Changes to a nanobody against a Candidatus Uhrbacteria nucleotidyltransferase domain

The target is a polymerase beta nucleotidyltransferase domain-containing protein from Candidatus Uhrbacteria.

Target sequence: MKRDVILDSIRRLIQSELPEAEESYLFGSWAKGSAVPTSDIDIAVAGQCLLDEKKISSLRRLLETIPTLRKIDLIDLGRVDAAFREEILKHAKPL

Starting nanobody (VHH) binder, numbered sequentially along the chain: EVQLVESGGGVVQPGGSLRLSCVASRITVSNYFMAWYRQTPGNQRDWLATITGSGLLFYADSVKGRFTVSRDNAKNTVYLQMNSLRPEDTALYYCRDYNSQYWGQGTLVTVSS

Backbone model:
Amino acid sequence: MKRDVILDSIRRLIQSELPEAEESYLFGSWAKGSAVPTSDIDIAVAGQCLLDEKKISSLRRLLETIPTLRKIDLIDLGRVDAAFREEILKHAKPL
Amino acid sequence: EVQLVESGGGVVQPGGSLRLSCVASRITVSNYFMAWYRQTPGNQRDWLATITGSGLLFYADSVKGRFTVSRDNAKNTVYLQMNSLRPEDTALYYCRDYNSQYWGQGTLVTVSS
């Protein structure tokens, strides 16, 4: 499955399952342009308020249904410390 | 309930090294973002390092180049290797998973001459 198709699938699942996530980002090797075809995909989301943990858990489960062997990591930026958030966003790209 | 048990703390001289361990139960550490924090009396817990589910490593500026986070999935354990320790690294050290509200008991590191 091509990169663009995978990212589109992720965007659609976020939009349908977590509409409260007003921001979503790609980070890690995929955002830096250093990814190889088997590289894991790192996703961060944020809303105006803390996102519902049950919805985050459901979304993680649904992301596993995308037909790719790559692991898809998901983090709510509202739950991370400011210093860690800054490190994530340093090279992040809007999803 | 998630349980996280930190160990490996102790007394060490400046410039010394320690390896901390965090054994987790009821979660699989490779599925979550796992982090190390430290706390001195009268202060909030400071974030130090994170290992993501995918294995990405992030560090606070204060420990970058001296501390290394890693994990052993077979033992469901996260490690913090601390090198070039300084007196200001003296603190109670905790591990955390970002999906849980629970903290472990911590492990005390004392760096003194």

All structures and shifts in binding described here are computational predictions, not experimental observations.

Round 1 changes the binder's glycine 53 to arginine in CDR2 and tyrosine 98 to lysine in CDR3. The Gly53 backbone hydrogen-bonds to target Lys71 and Asp73, while Tyr98 lies against target Ile75, Val80 and Phe84. The pair is predicted to be strongly deleterious, and the starting design remains the running best. The variant cannot be placed reliably on the target. Crowding at position 53 and a charge beside a hydrophobic patch at 98 are both plausible causes.

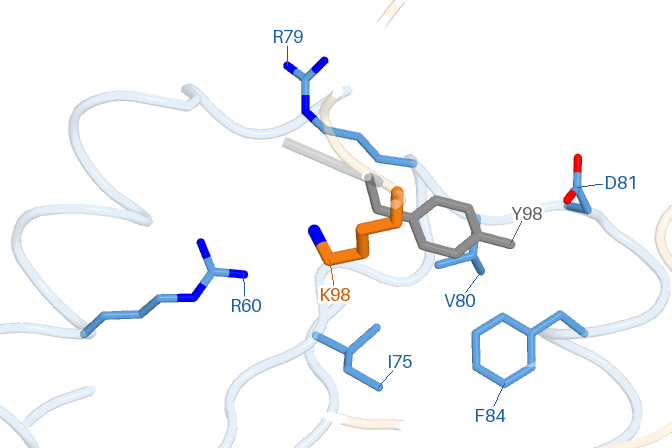
Tyrosine 98 to lysine near target Ile75, Val80 and Phe84, with the old side chain gray, the new one orange and target residues blue. The close-ups each come from a single predicted structure, whose polar contacts are dashed; the text goes by what most predictions agree on, which may be fewer bonds.

Round 2 changes serine 54 to threonine in CDR2 and tyrosine 98 to leucine. Ser54 touches target Asp40 and hydrogen-bonds to Asp42 and Asp73; Tyr98 covers target Ile75, Val80 and Phe84. Predicted binding is improved, and both changes enter the running best. Thr54 adds close contact with target Asp42, Lys71 and Asp73, though only its backbone now bonds to Asp73. Leu98 keeps just Phe84, and binder Asn99 gains a hydrogen bond to the target Leu74 backbone. Threonine's extra methyl group may give a snugger fit, but this round cannot divide the credit.

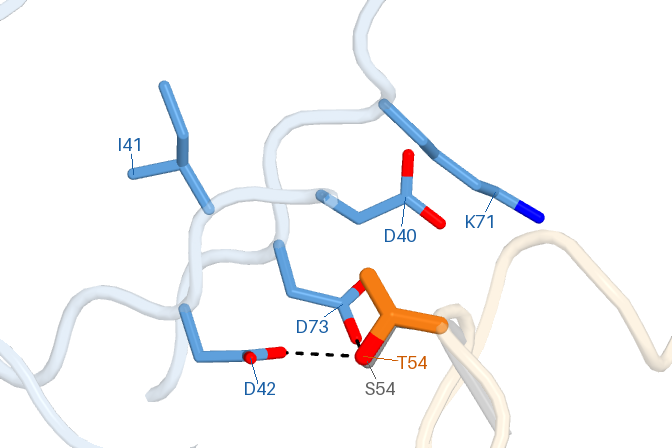
Serine 54 to threonine, with target Asp40, Asp42, Lys71 and Asp73.

Round 3 changes glycine 53 to asparagine, where the binder's backbone bonds to target Lys71 and Asp73. The result is a large predicted loss, so glycine stays. No dependable bound structure emerges. The loop probably runs too close to the target to admit a side chain, or needs a backbone shape that glycine adopts most easily.

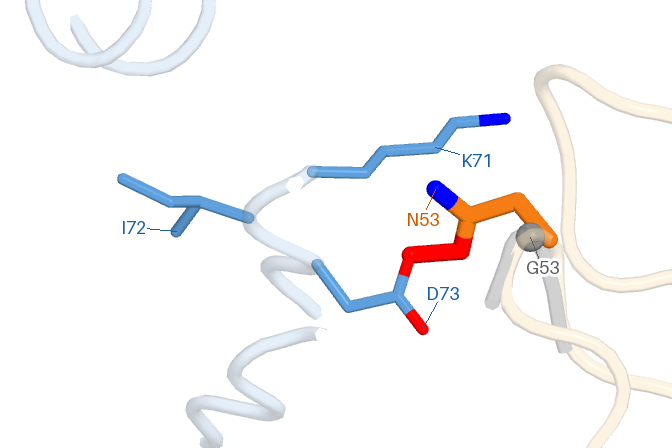
Glycine 53 to asparagine beside target Lys71, Ile72 and Asp73.

Round 4 changes phenylalanine 58 to leucine in CDR2 and returns leucine 98 to tyrosine. Phe58 nestles among target Phe27, Phe84, Glu87 and Ile88, and Leu98 also meets Phe84. Predicted affinity falls sharply, and neither change is kept. Leu58 no longer reaches Phe27 or Ile88. Tyr98 touches target Val80 and Phe84 and hydrogen-bonds to Asp81, while binder Trp47 and Asn99 lose their hold on target Asp81 and Arg60, respectively. Leucine likely covers the hydrophobic patch less fully than a ring at 58, although the reversal at 98 may contribute.

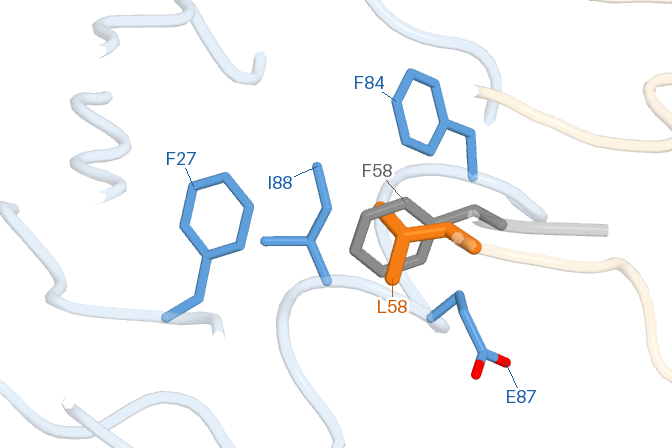
Phenylalanine 58 to leucine among target Phe27, Phe84, Glu87 and Ile88.

Round 5 changes asparagine 31 to glycine in CDR1 and leucine 56 to tyrosine in CDR2. Asn31 only grazes target Lys71 and Asp73, whereas Leu56 rests on target Phe27 and Asp42. The variant is predicted to bind worse and is dropped. Tyr56 moves over to target Gly28, Ser29 and Lys32, hydrogen-bonding to the lysine. Binder Ser30 and Gly53 lose their backbone bonds to target Lys71, and binder Phe33 leaves target Phe84. The larger ring may displace the loops, or Gly31 may loosen CDR1.

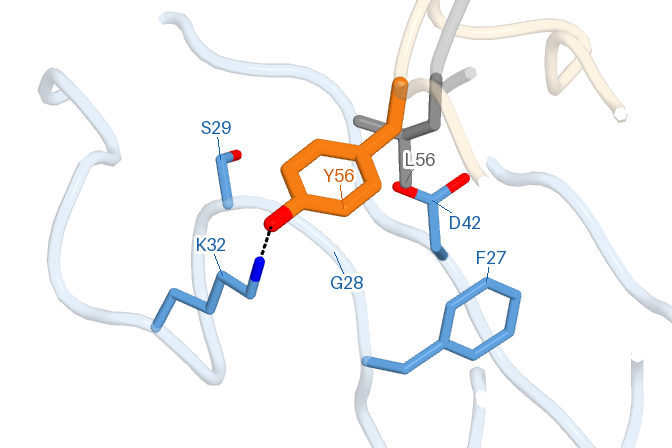
Leucine 56 to tyrosine, with target Phe27, Gly28, Ser29, Lys32 and Asp42.

Round 6 changes phenylalanine 58 to tyrosine and, in CDR3, asparagine 99 to glutamate. Phe58 contacts target Phe27, Phe84, Glu87 and Ile88; Asn99 touches target Arg60 and bonds to the Leu74 backbone. Together they are predicted to be neutral, and the running best stands. Tyr58 keeps the ring's contacts except Ile88, and Glu99 gives up the backbone bond but forms a salt bridge with Arg60. Each change may matter little, or their effects may cancel.

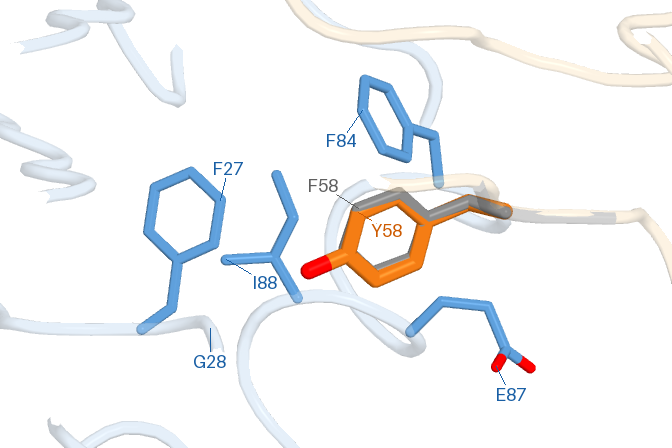
Phenylalanine 58 to tyrosine near target Phe27, Phe84, Glu87 and Ile88.

Round 7 changes phenylalanine 33 to tryptophan in CDR1 and glycine 53 to tryptophan. Phe33 sits against target Phe27, Asp73, Ile75 and Phe84, and the Gly53 backbone bonds to target Lys71 and Asp73. Predicted binding is greatly reduced, and both changes are discarded. The modelled complex is too uncertain to yield contacts. Since asparagine alone at 53 gives a large predicted loss, tryptophan there could be sufficient cause, leaving the effect of Trp33 unknown.

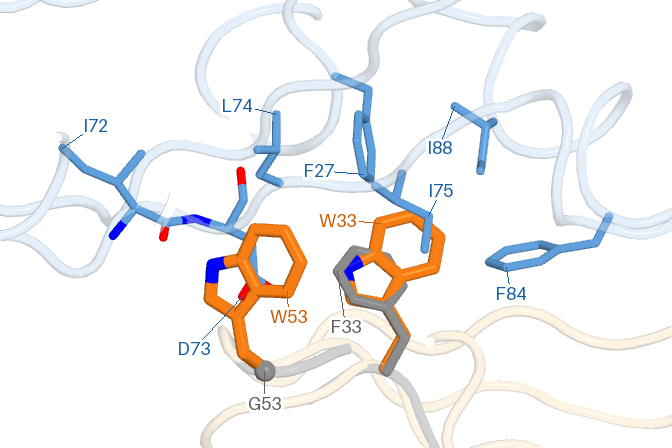
Phenylalanine 33 and glycine 53 to tryptophan, laid onto the earlier design's pose near target Phe27, Asp73, Ile75 and Phe84.

Round 8 changes serine 30 to methionine in CDR1 and asparagine 99 to tyrosine. Ser30 bonds through its backbone to target Lys71, and Asn99 engages target Arg60 and the Leu74 backbone. Predicted binding is essentially unchanged, so neither is adopted. Met30 retains the backbone bond, which needs no particular side chain. Tyr99 lies against target Arg60 and Ile75, perhaps making up for the lost bond to Leu74.

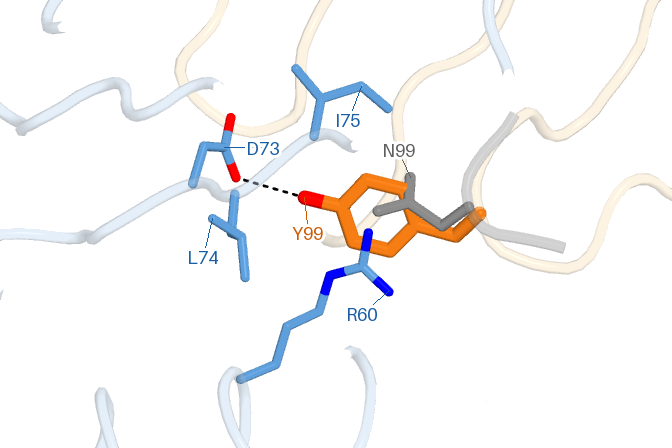
Asparagine 99 to tyrosine beside target Arg60, Leu74 and Ile75.

Round 9 changes threonine 54 to asparagine. Thr54 fits among target Asp40, Asp42, Lys71 and Asp73, bonding to Asp42 by its side chain and Asp73 by its backbone. The change is predicted to be neutral, and threonine stays. Asn54 preserves those bonds and adds a bond to the target Ile41 backbone, but fits less closely against Asp42. Another compact, uncharged hydrogen-bond donor seems to suit this acidic spot about equally well.

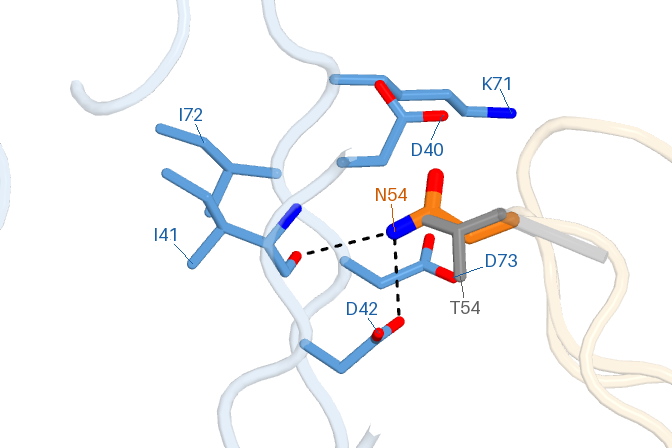
Threonine 54 to asparagine, with target Asp40, Ile41, Asp42 and Asp73.

Round 10 changes threonine 54 to tyrosine, replacing the same contacts with target Asp40, Asp42, Lys71 and Asp73. This variant is predicted to bind far worse and is set aside. It has no trustworthy placement on the target. Tyrosine also carries a hydroxyl, but at the end of a ring that is probably too bulky for the site.

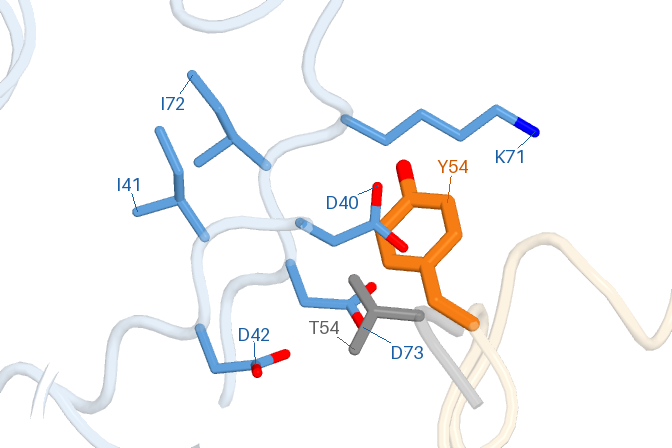
Threonine 54 to tyrosine near target Asp40, Asp42, Lys71 and Asp73.

Round 11 changes threonine 54 to serine and leucine 56 to isoleucine. Thr54 contacts the target's aspartate cluster and Lys71, while Leu56 meets target Phe27 and Asp42. The outcome is a predicted loss, and the running best is retained. Ile56 has the same partners as leucine. Ser54 keeps the hydrogen bonds but nestles only against Asp40. The missing methyl group is a likely cause, though isoleucine's different branching cannot be excluded.

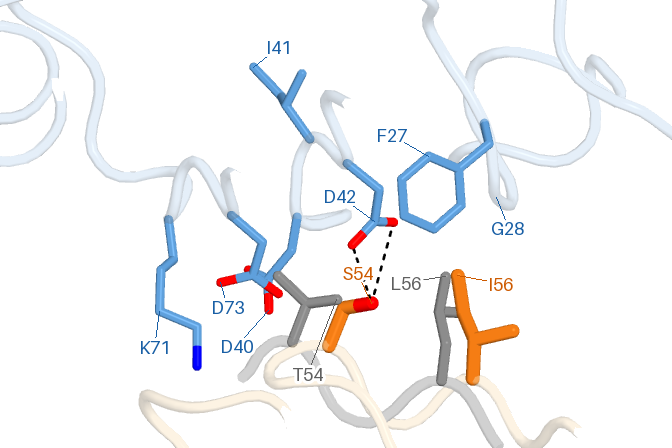
Threonine 54 to serine and leucine 56 to isoleucine, with target Phe27, Asp40, Asp42 and Asp73.

Round 12 changes threonine 54 to aspartate, removing the hydroxyl that bonds to target Asp42 beside Asp40 and Asp73. Predicted affinity falls, so threonine remains. Asp54 forms backbone-mediated bonds with Asp40 but brings its negative charge close to both Asp40 and Asp42. Binder Gly53 loses its bonds to target Lys71 and Asp73, and the CDR1 backbone bond to Lys71 passes from Ser30 to Asn31. Charge repulsion probably pushes CDR2 out of position.

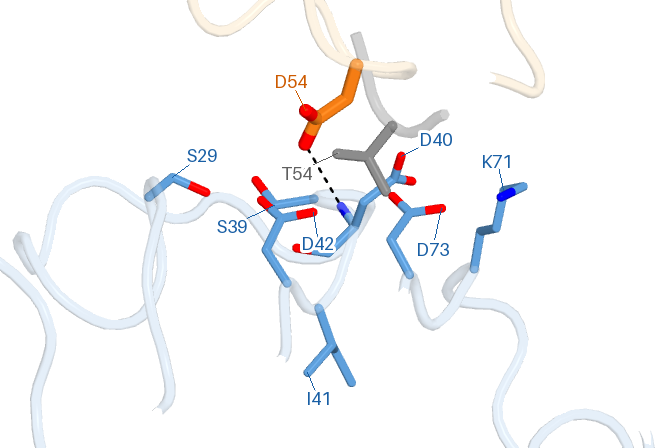
Threonine 54 to aspartate among target Asp40, Asp42, Lys71 and Asp73.

Round 13 changes phenylalanine 33 to asparagine. The Phe33 ring touches target Phe27, Asp73, Ile75 and Phe84. The change is predicted to be beneficial and joins the running best. Asn33 keeps Ile75 and hydrogen-bonds to Asp73, giving up the aromatic contacts. Binder Gly53 loses its bond to target Lys71, and Thr54 loses both its Lys71 contact and its backbone bond to Asp73. A small polar partner for the Asp73 carboxylate is apparently worth more than the contacts surrendered.

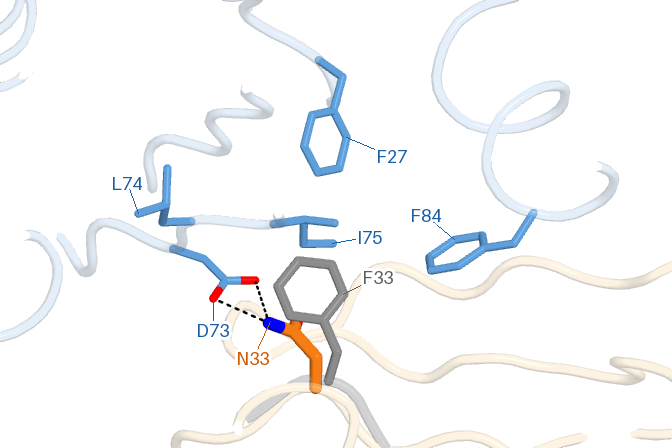
Phenylalanine 33 to asparagine, with target Phe27, Asp73, Ile75 and Phe84.

Round 14 changes asparagine 31 to threonine and tyrosine 32 to histidine, both in CDR1. Asn31 just brushes target Lys71, and Tyr32 has no consistent partner on the target. Predicted affinity rises, and both changes are carried forward. Thr31 lightly touches target Asp73, while His32 still makes no lasting contact. Binder Ser30 loses its bond to target Lys71, and the binder's own Arg71 comes near that like-charged lysine. These contacts do not explain the gain.

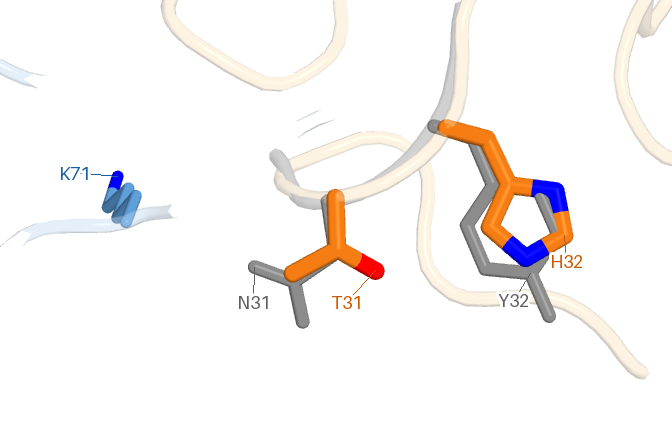
Asparagine 31 to threonine and tyrosine 32 to histidine, with target Lys71.

Round 15 changes asparagine 33 to histidine and phenylalanine 58 to tyrosine. Asn33 bonds to target Asp73 and touches Ile75; Phe58 lies among target Phe27, Phe84, Glu87 and Ile88. The pair brings a large predicted loss and is not kept. Yet the old contacts persist, His33 adds a bond to the target Leu74 backbone, and both His33 and binder Thr54 press against Asp73, so the contacts offer no clear explanation. Tyr58 belongs to a neutral pair in round 6, which casts some suspicion on the larger histidine without isolating it.

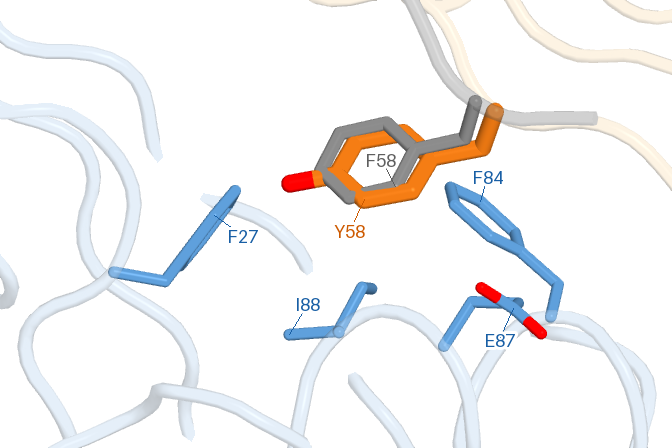
Phenylalanine 58 to tyrosine, shown with target Phe27, Phe84, Glu87 and Ile88.

Round 16 changes threonine 54 to aspartate in the updated running best, where Thr54 touches target Asp40 and Asp42 and bonds to the latter. Predicted binding is severely reduced, and the change is dropped. This time the binder settles into no reliable position. Repulsion from the target's aspartates is again the likely cause, perhaps harder to absorb now that CDR2 has fewer backbone bonds.

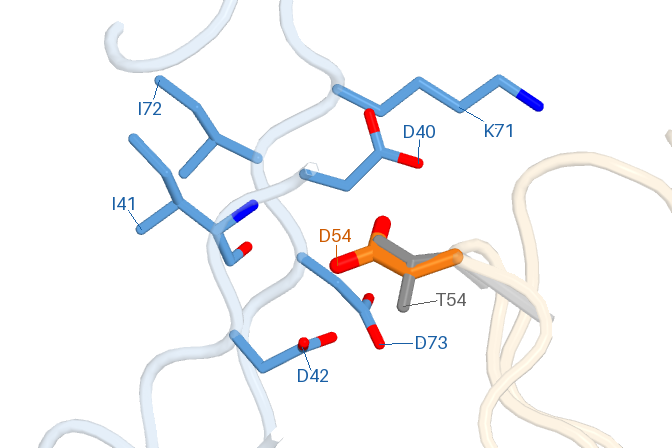
Threonine 54 to aspartate, laid onto the earlier design's pose beside target Asp40, Asp42 and Asp73.

Round 17 changes threonine 54 to serine on its own, at the same contact with target Asp40 and Asp42. It is predicted to be deleterious, so Thr54 stays. Ser54 still touches Asp40 and bonds to Asp42 but loses the close fit against the latter. Binder Gly53 loses its bond to target Asp73, while Asn33 gains a bond to the target Leu74 backbone. A donor alone seems insufficient: the modest extra bulk of threonine or asparagine may help seat the loop.

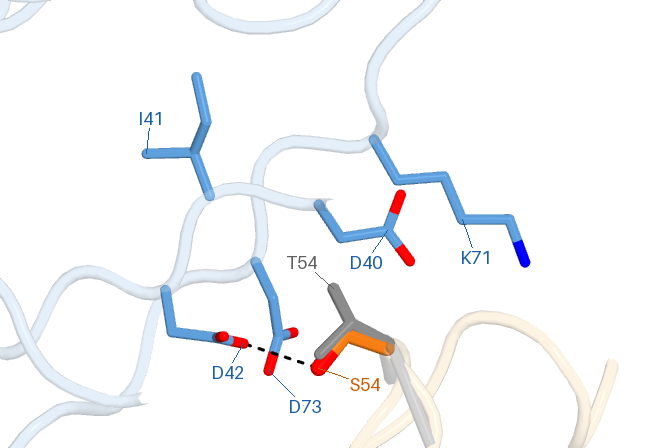
Threonine 54 to serine near target Asp40, Asp42 and Asp73.

Round 18 changes arginine 96 to tryptophan and glutamine 101 to glutamate in CDR3. Arg96 only skims target Arg79, while Gln101 rests against it. The variant is predicted to bind much worse and is discarded. Trp96 finds no stable contact. Glu101 forms a salt bridge with Arg79 but also approaches target Glu53, and binder Leu98 slides from target Phe84 to Val80. Repulsion from Glu53 or a reshaped CDR3 could outweigh the salt bridge.

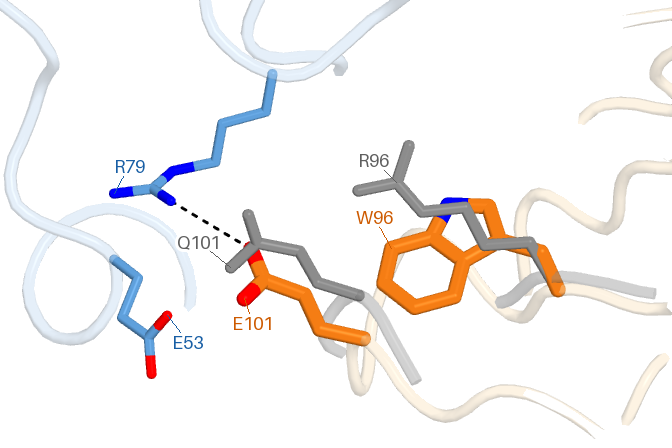
Arginine 96 to tryptophan and glutamine 101 to glutamate, with target Glu53 and Arg79.

Round 19 changes threonine 52 to glutamine in CDR2. Thr52 makes only glancing contact with target Asp42, Asp73 and Ile75. Predicted affinity falls steeply, and threonine is retained. The prediction gives no credible bound arrangement. Despite its light contacts, position 52 may occupy a space too confined for a longer side chain.

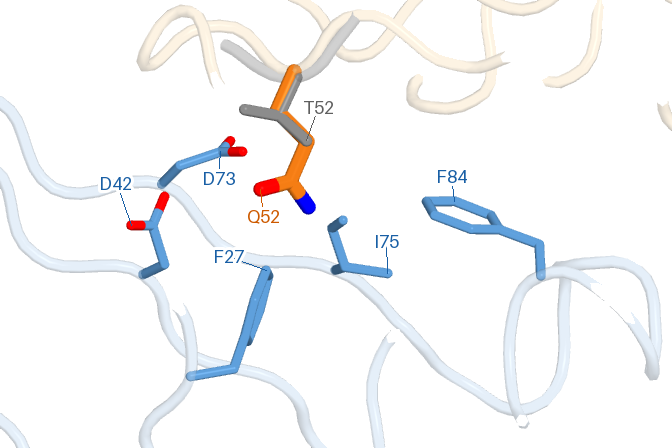
Threonine 52 to glutamine, laid onto the earlier design's pose near target Asp42, Asp73 and Ile75.

The overall best is the design from round 14, which is predicted to bind far better than the start. It carries asparagine 31 to threonine, tyrosine 32 to histidine, phenylalanine 33 to asparagine, serine 54 to threonine and tyrosine 98 to leucine.

Final binder sequence: EVQLVESGGGVVQPGGSLRLSCVASRITVSTHNMAWYRQTPGNQRDWLATITGTGLLFYADSVKGRFTVSRDNAKNTVYLQMNSLRPEDTALYYCRDLNSQYWGQGTLVTVSS

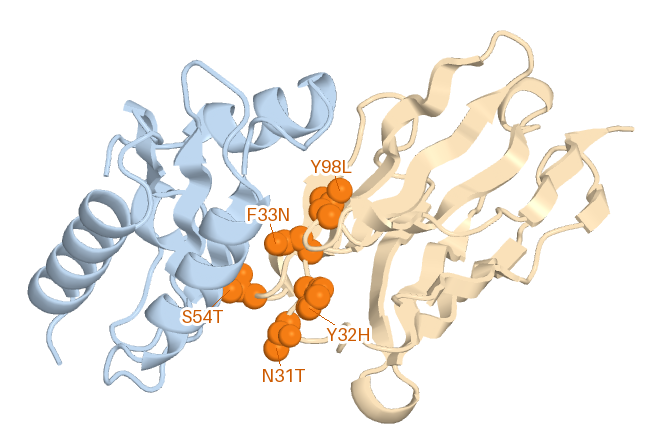
The whole final complex, with the target pale blue, the binder pale orange and side chains that differ from the start as orange spheres.

Against the target's acidic cluster of Asp40, Asp42 and Asp73, the predictions favor compact, uncharged hydrogen-bond donors: asparagine at binder position 33 and threonine at 54, where asparagine is comparable in the one setting tried. They also favor keeping Thr52 and Gly53, whose backbone bonds to target Asp73. They argue against a longer side chain at 52, replacing the glycine, or putting a negative charge, a large ring or the smaller serine at 54.

On the target's hydrophobic surface around Phe27, Phe84 and Ile88, the predictions favor an aromatic ring at binder position 58 and leucines at 56 and 98, although this evidence comes from paired changes. Framework Trp47 and Thr50 help cover target Phe84, and Tyr37 meets target Asp81. Binder Asn99 and Gln101 lie against target Arg60 and Arg79, but neither variant that puts a glutamate there for a salt bridge yields a predicted gain. Binder positions 30 and 99 appear tolerant, while Thr31 and His32 are favored as a pair for reasons the contacts do not reveal.